The binder covers the face of a beta sheet on the DUF503 domain-containing protein from Anaerobium acetethylicum, along with neighboring loops and part of a helix. Small and nonpolar side chains share this surface with polar and charged ones.

The target's sequence is: MVTGTAKITMYAPWVHSLKEKRMIVKSVCAKVRNKFNVSISEVEEQDTHQSIVLGLACVTGDAAFADRVIDHVLNFIEEITEAEIVDVKRELL

The starting design, a helical minibinder of 63 residues, is: MELSMEEIVRRMQRIFTNEELEILAVSMYEQAKTPQQKKNAEKFAEALERVIAEEEKSGGGSQ

Predicted complex (target, then binder):
């Protein structure tokens, strides 16, 4: 059951190749999935090198729990990458 | 009060395009850790297909 969702837009101004961007995306998504019980992947801007748009679905708990998980994921992403979070759209379900 | 899978999809459409939701549906299935999570991902994908199909009929219904 999906209990919460977020679209996370990030900006990595130093990135100058799609290969480098995709390594960042792969690393962030893998680390998030390893620490949290969420589904996460790049859902937009896959052909640009400085923009990263991740889609996240919390698949456990209830809506209140999902809200806390999303906050913790956002904080964790800020800790593990130099890419800047520039927008977060989220819904509780 | 528990939302239907179709209502979940409609709420997610507030922030995702249908193309983005198709990507996320695949990710939920591929990244599922339990049989129940995999079944729920399948239900989500089926609900998304139904919602998109209904939108195509309603979107075309203005003609």
């Amino acid at each position: 059951m999906v209990t919460g969702t977020a679209k996370i837009t990030m900006y990595a101004p130093w990135v100058h190749s799609l290969k480098e961007k995709r390594m960042i995306v792969k690393s962030v998504c893998a680390k998030v999935r390893n620490k949290f019980n969420v589904s996460i992947s790049e859902v937009e801007e896959q052909d640009t090198h400085q923009s990263i748009v991740l889609g996240l679905a919390c698949v456990t708990g209830d809506a209140a729990f999902a809200d806390r998980v999303i906050d913790h994921v956002l904080n964790f992403i800020e800790e593990i990458t130099e890419a800047e979070i520039v927008d977060v759209k989220r819904e509780l379900l | 009060m528990e939302l239907s899978m179709e209502e979940i999809v409609r709420r997610m459409q507030r922030i995702f395009t249908n193309e983005e939701l198709e990507i996320l549906a695949v990710s939920m299935y591929e990244q599922a850790k339990t049989p129940q999570q995999k079944k729920n991902a399948e239900k989500f994908a089926e609900a998304l297909e139904r919602v998109i199909a209904e939108e195509e009929k309603s979107g075309g219904g203005s003609q």

All structures and binding effects here are model predictions, and experiments might tell a different story. Each mutant is made from, and compared with, the best design so far, called the template.

What happens with F16->V and N40->W? Binder F16, in the loop after the first helix, rests on target T5, K7 and G55, while N40 in the third helix meets target M1. The mutant ranks far lower. Valine reaches only target K7, and tryptophan lies against target M1 and V2. Losing the ring's coverage of the sheet is a plausible cause, though the bulky tryptophan may share the blame.

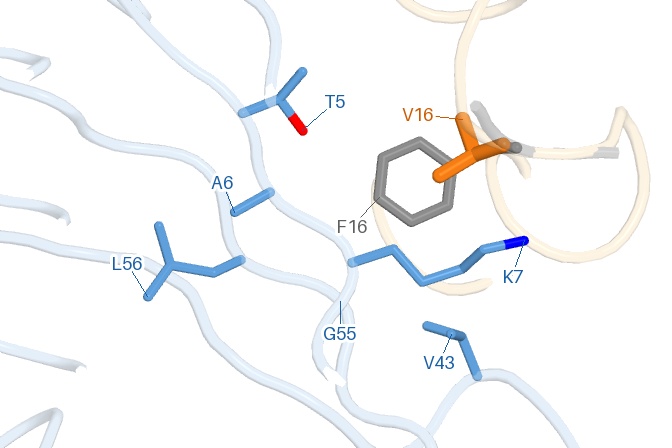
F16->V near target T5, K7 and G55, with the old side chain in gray, the new one in orange and target residues in blue. The close-ups each come from a single predicted structure, whose polar contacts are dashed; a bond that most other predictions lack is treated as absent in the text.

How do I15->V and Q31->E fare? In the first helix, I15 touches target T5, A6 and K89 through E91. In the second, Q31 lies against target R33 and S39 and hydrogen-bonds to the I40 backbone. The pair is predicted to destabilize the complex. Valine keeps a backbone hydrogen bond to target K7 but rests only on K7 and K89. Glutamate trades the I40 bond for a salt bridge with target R33 and a hydrogen bond to S39. The valine's smaller footprint may outweigh those polar gains.

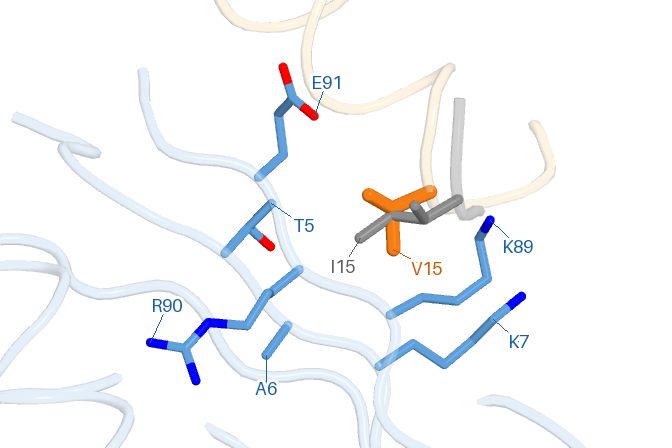
I15->V beside target T5, A6, K7 and K89 through E91.

What about R14->Q with L24->R? R14 in the first helix forms a salt bridge with target E91, and L24 in the second sits over target G55. This mutant underperforms badly in silico, and its placement on the target is too uncertain to describe. Glycine leaves room on the sheet for a nonpolar partner, so burying a long, charged arginine there is probably costly.

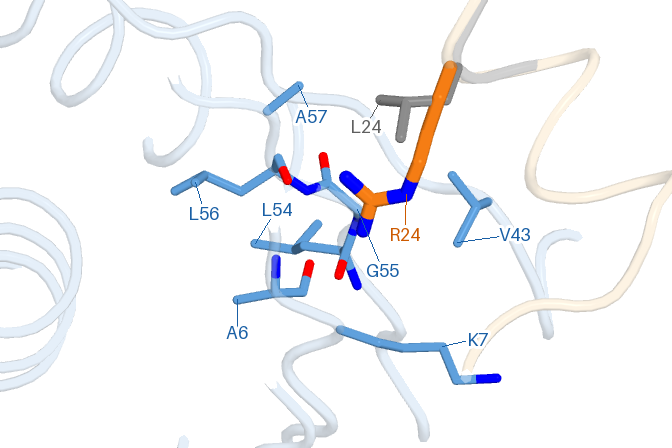
L24->R overlaid on the template's pose, near target V43, G55 and A57.

Suppose the second helix takes M28->N and Q31->V? M28 leans on target V2 and A57, while Q31 supplies the hydrogen bond to the target's I40 backbone. The result ranks far below the template. Asparagine only grazes target S39 and V59, and valine retains just the contact with target R33. Giving up both nonpolar packing and a hydrogen bond likely explains the drop.

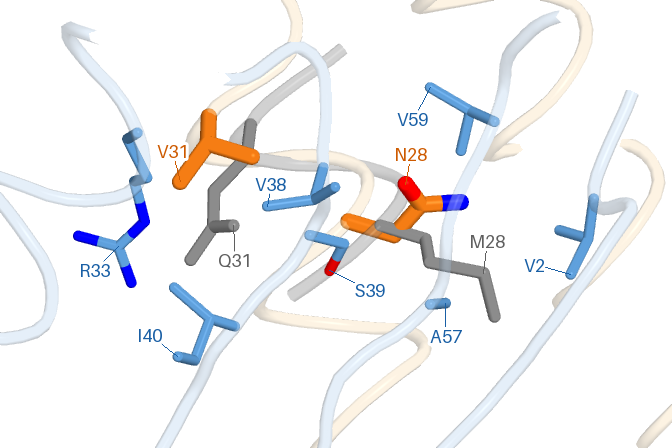
M28->N and Q31->V among target V2, R33, S39, I40 and A57.

What does M12->D do on its own? From the first helix, M12 spans target T5 and L93. The swap is predicted to destabilize the complex. Aspartate hydrogen-bonds to target T5 but no longer reaches L93, and binder F16 also loses touch with T5. Although a few contacts appear elsewhere, this spot seems to prefer a long nonpolar side chain to a short charged one.

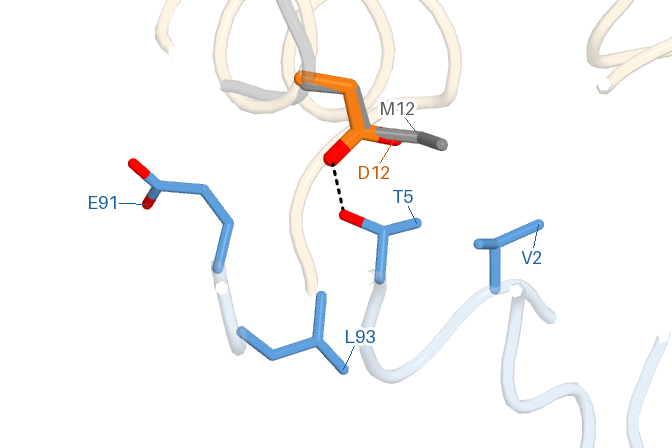
M12->D beside target T5 and L93.

Where do L3->Y and L24->F lead? L3, near the binder's N terminus, touches target L93, and L24 covers target G55. In silico, the mutant underperforms by a wide margin. Tyrosine finds no lasting partner. Phenylalanine spreads over target V43, G55, L56 and A57, but binder M28 comes away from target V2 and A57. The ring may crowd its neighbor out, although the lost L3 contact could also matter.

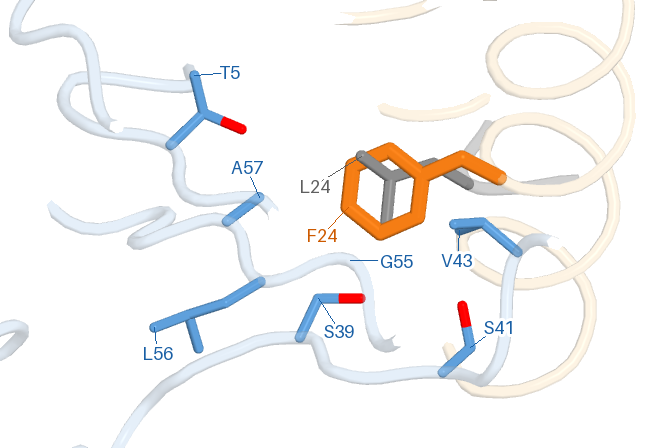
L24->F over target V43, G55, L56 and A57.

And E2->P? This glutamate, in the binder's opening loop, only brushes target M1. The mutant ranks higher and becomes the template. Proline has no consistent contact with the target, so the interface does not explain the gain. Its ring restricts the backbone, which might steady the stretch leading into the first helix.

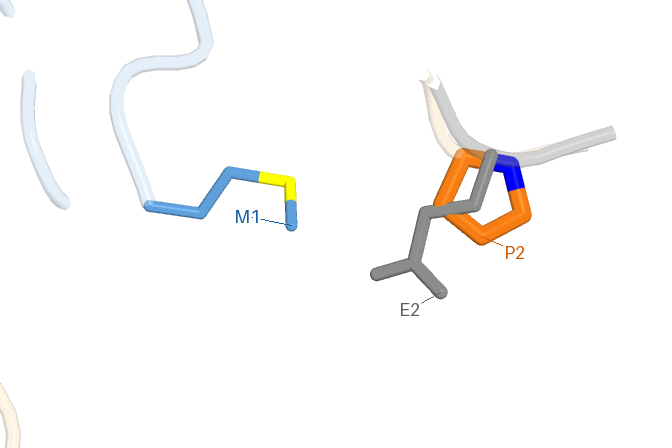
E2->P near target M1.

What follows from F16->R and E20->A? F16 covers target T5, K7 and G55. E20, in the second helix, forms a salt bridge with target K7 and lies against V43 and the similarly charged E44. A large destabilization of the complex is predicted, with no reliable bound arrangement. The pair removes a negative partner for target K7 while bringing a positive charge near it, which probably compounds the loss of the aromatic ring.

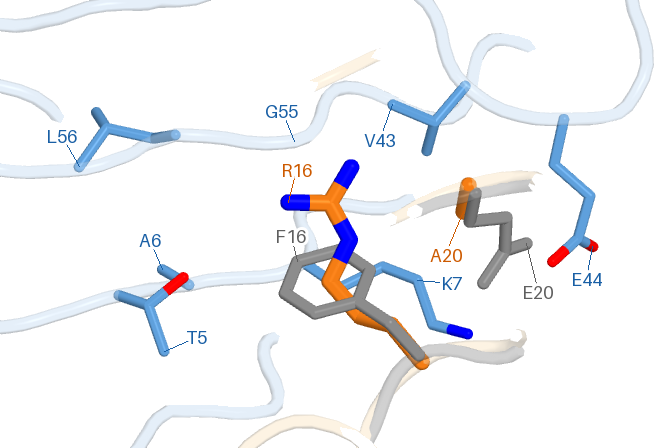
F16->R and E20->A overlaid on the template's pose, near target T5, K7, V43 and E44.

How does the design respond to R14->F and K33->E? R14 pairs with target E91, and binder K33, in the loop after the second helix, hydrogen-bonds to the backbone of target R33. The ranking hardly moves, and the template stays. Phenylalanine makes no steady contact, and glutamate just skims target N37. Binder R11 now forms a salt bridge with target E91 and a hydrogen bond to the L92 backbone, perhaps making up for the losses.

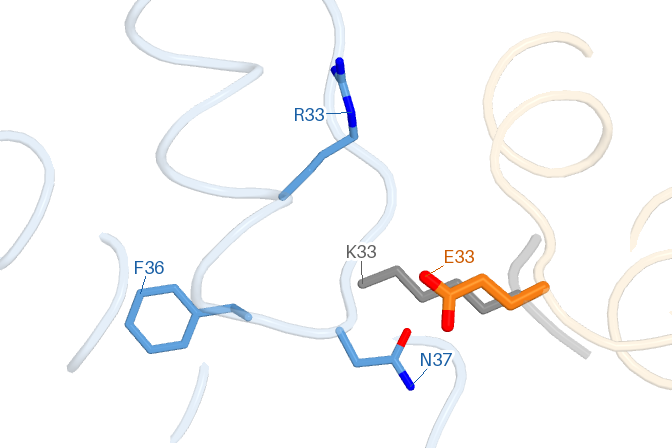
K33->E beside target R33, F36 and N37.

What if I23->V accompanies Q31->V? I23, in the second helix, rests on target V43, while Q31 meets target R33, S39 and the I40 backbone. This mutant ranks much lower. Both valines keep the packing partners of the residues they replace, but the I40 hydrogen bond disappears, and binder M28 loses target S39 and A57. Both mutants with valine at binder position 31 fare poorly, suggesting a need for a polar group there, though neither isolates the swap.

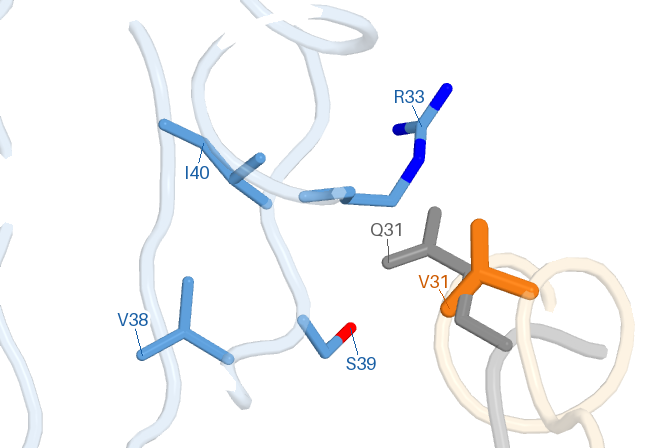
Q31->V beside target R33, S39 and I40.

How does Q31->D compare? The glutamine it replaces leans on target R33 and S39 and bonds to the I40 backbone. It performs about as well as the template in silico and is not carried forward. Aspartate keeps the I40 bond, adding a salt bridge with target R33 and a hydrogen bond to S39. Preserving the backbone bond may be what counts, with the extra interactions perhaps offset by the cost of stripping water from a charge.

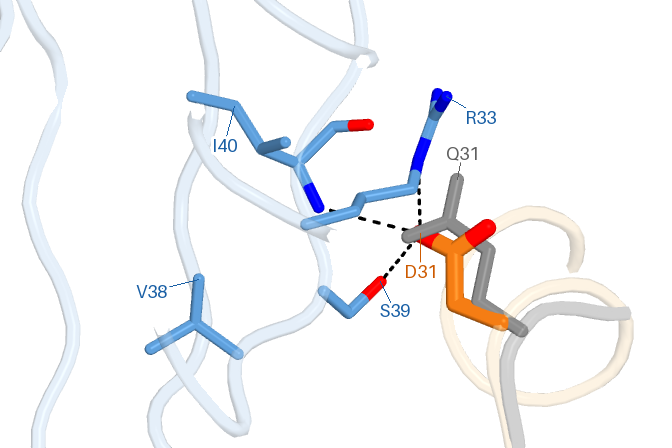
Q31->D beside target R33, S39 and I40.

What comes of S27->A and K33->R? S27 in the second helix hydrogen-bonds to target S41, and K33 to the backbone of target R33. Together the swaps are predicted to stabilize the complex, and both enter the template. Alanine sits lightly by target S39 and S41. The new arginine hydrogen-bonds to the backbones of target R33 and F36, and both bonds to and rests against N37. Its branched tip offers more donors than lysine, a likely benefit, though the alanine may contribute too.

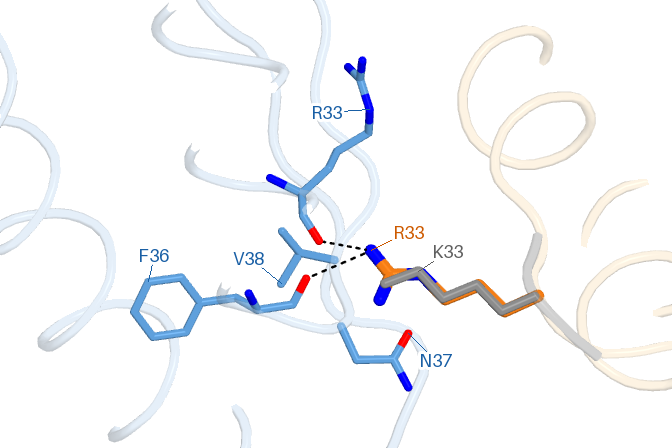
K33->R beside target R33, F36 and N37.

What is the effect of F16->L with E20->Y? Both original residues meet target K7, F16 by packing and E20 through its salt bridge. The mutant severely underperforms in silico, and no trustworthy pose emerges. Leucine may cover the sheet less well than phenylalanine, and tyrosine may be too bulky beside target K7 and V43, but their effects cannot be separated.

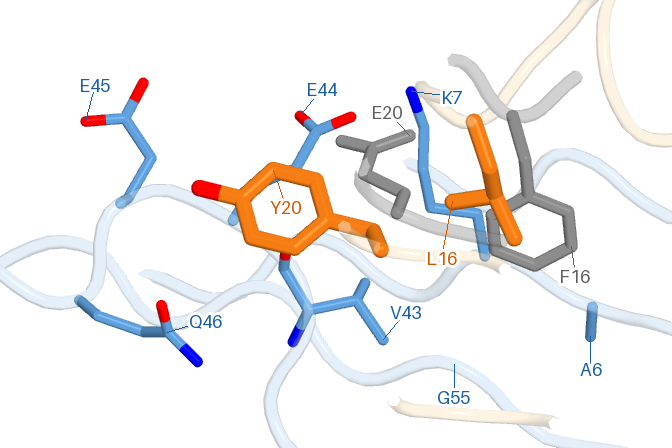
F16->L and E20->Y overlaid on the template's pose, near target K7, V43, E44 and G55.

How about L24->I alone? The leucine lies over target G55. The mutant ranks about level with the template, which keeps its leucine. Isoleucine touches target V43 instead, while binder M28 loses target S39 and binder N40 loses target M1. A nonpolar side chain of the same size appears acceptable here, even with different branching.

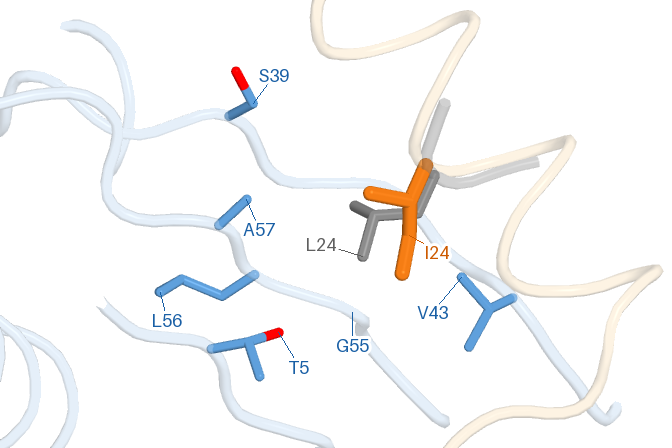
L24->I near target V43, G55 and A57.

What do E20->Q and R33->V do together? E20 pairs with target K7 close to E44, and binder R33 bonds to target R33, F36 and N37. Predicted stability is essentially unchanged, so the template stands. Glutamine hydrogen-bonds to target K7 and still rests on V43, while valine has no lasting contact. Binder M5 also picks up target M1. Either both swaps matter little, or a gain from one cancels a loss from the other.

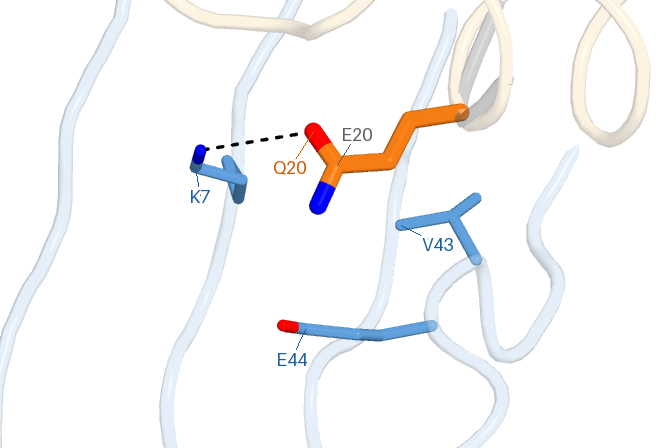
E20->Q beside target K7, V43 and E44.

Where does E20->F land? The glutamate sits against target V43 and E44, holding its salt bridge with K7. The swap ranks far lower and leaves no dependable pose from which to read contacts. Here position 20 alone is responsible. An aromatic ring probably fits poorly between these charged target residues, and it cannot accept a hydrogen bond from K7 as glutamate or glutamine can.

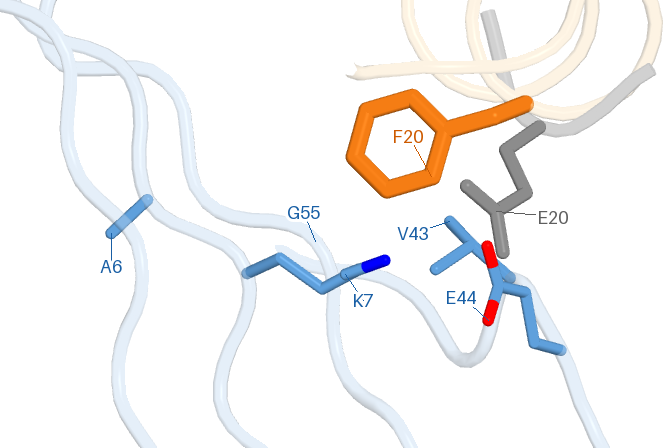
E20->F near target K7, V43 and E44.

What happens when E19->R joins E20->Q? E19, in the second helix, has no regular target partner, while E20 lies near both target K7 and E44. The mutant outperforms the template in silico and replaces it. Glutamine hydrogen-bonds to target K7 and rests on V43, which binder F16 now reaches as well. Arginine makes no steady contact. The neutral amide plausibly keeps the K7 link without repelling target E44, and the charge reversal at binder position 19 may help from a distance, so neither earns sole credit.

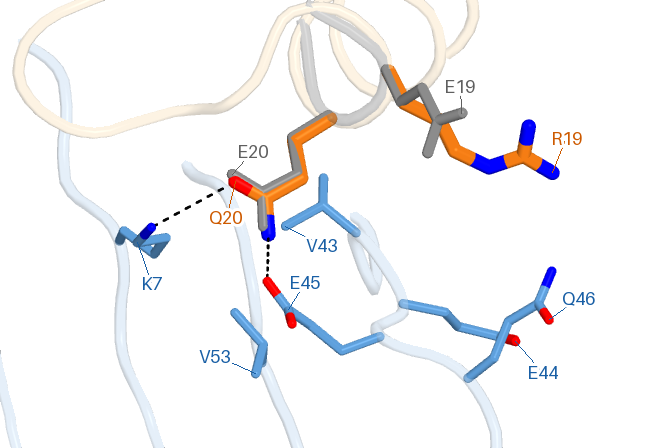
E19->R and E20->Q near target K7, V43, E44 and E45.

How does the third helix take N40->A and A45->G? N40 touches target M1, whereas A45 has no consistent contact. The two designs rank about the same, and neither swap is kept. Alanine grazes target M1 and V59, and glycine finds no partner. Binder M28 gains target V59, and binder Q37 gains target N37 and T60, small adjustments that may balance the lighter contact with M1.

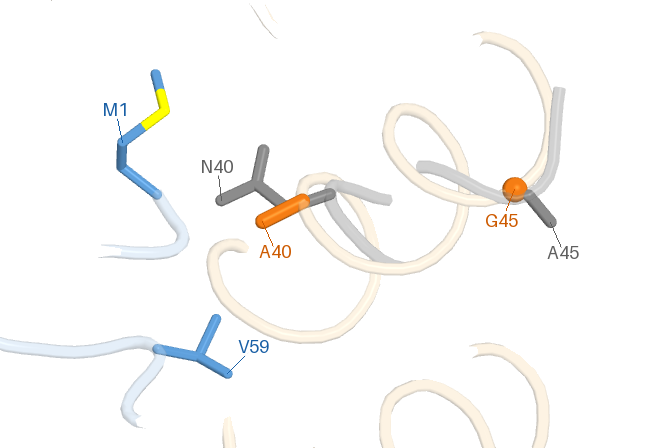
N40->A and A45->G with target M1 and V59.

What does I23->D bring? The isoleucine rests on target V43. The swap is predicted to leave the complex about as stable as before and is not adopted. Aspartate still touches target V43 and hydrogen-bonds to the E44 backbone, while binder R19 forms a salt bridge with E44. Repulsion between aspartate and that same glutamate, plus binder F16's loss of target V43, may cancel the gains.

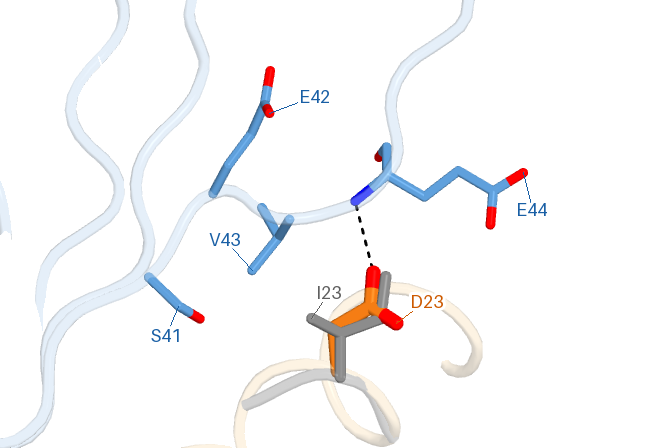
I23->D beside target V43 and E44.

The best design overall carries E2->P, E19->R, E20->Q, S27->A and K33->R. It ranks far higher than the start, and its interface is predicted with confidence.

Its sequence is: MPLSMEEIVRRMQRIFTNRQLEILAVAMYEQARTPQQKKNAEKFAEALERVIAEEEKSGGGSQ

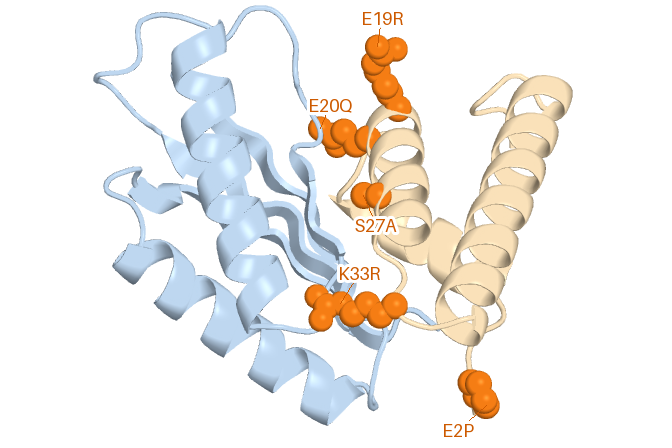
The whole final complex, with the target in pale blue, the binder in pale orange and side chains that differ from the start as orange spheres.

What, then, does this target want from a binder? The predictions favor well-fitted nonpolar side chains across the sheet: binder M12 on target T5 and L93, I15 on target A6 and K89 through E91, F16 on target T5, K7, V43 and G55, leucine or isoleucine at binder position 24, and M28 on target V2 and A57. Much of that evidence comes from paired swaps.

Around this patch, they favor hydrogen-bonding groups: glutamine at binder position 20 for target K7, alongside arginine at 19; glutamine or aspartate at 31 for the target's I40 backbone; and arginine at 33 for the target's F36 and N37 loop, alongside alanine at 27. Proline is favored at binder position 2, while 14, 23 and 40 appear more forgiving. The predictions argue against aspartate at 12 and an aromatic ring at 20 and, less directly, against replacing F16, shortening I15 or M28, putting arginine or phenylalanine at 24, or putting valine at 31.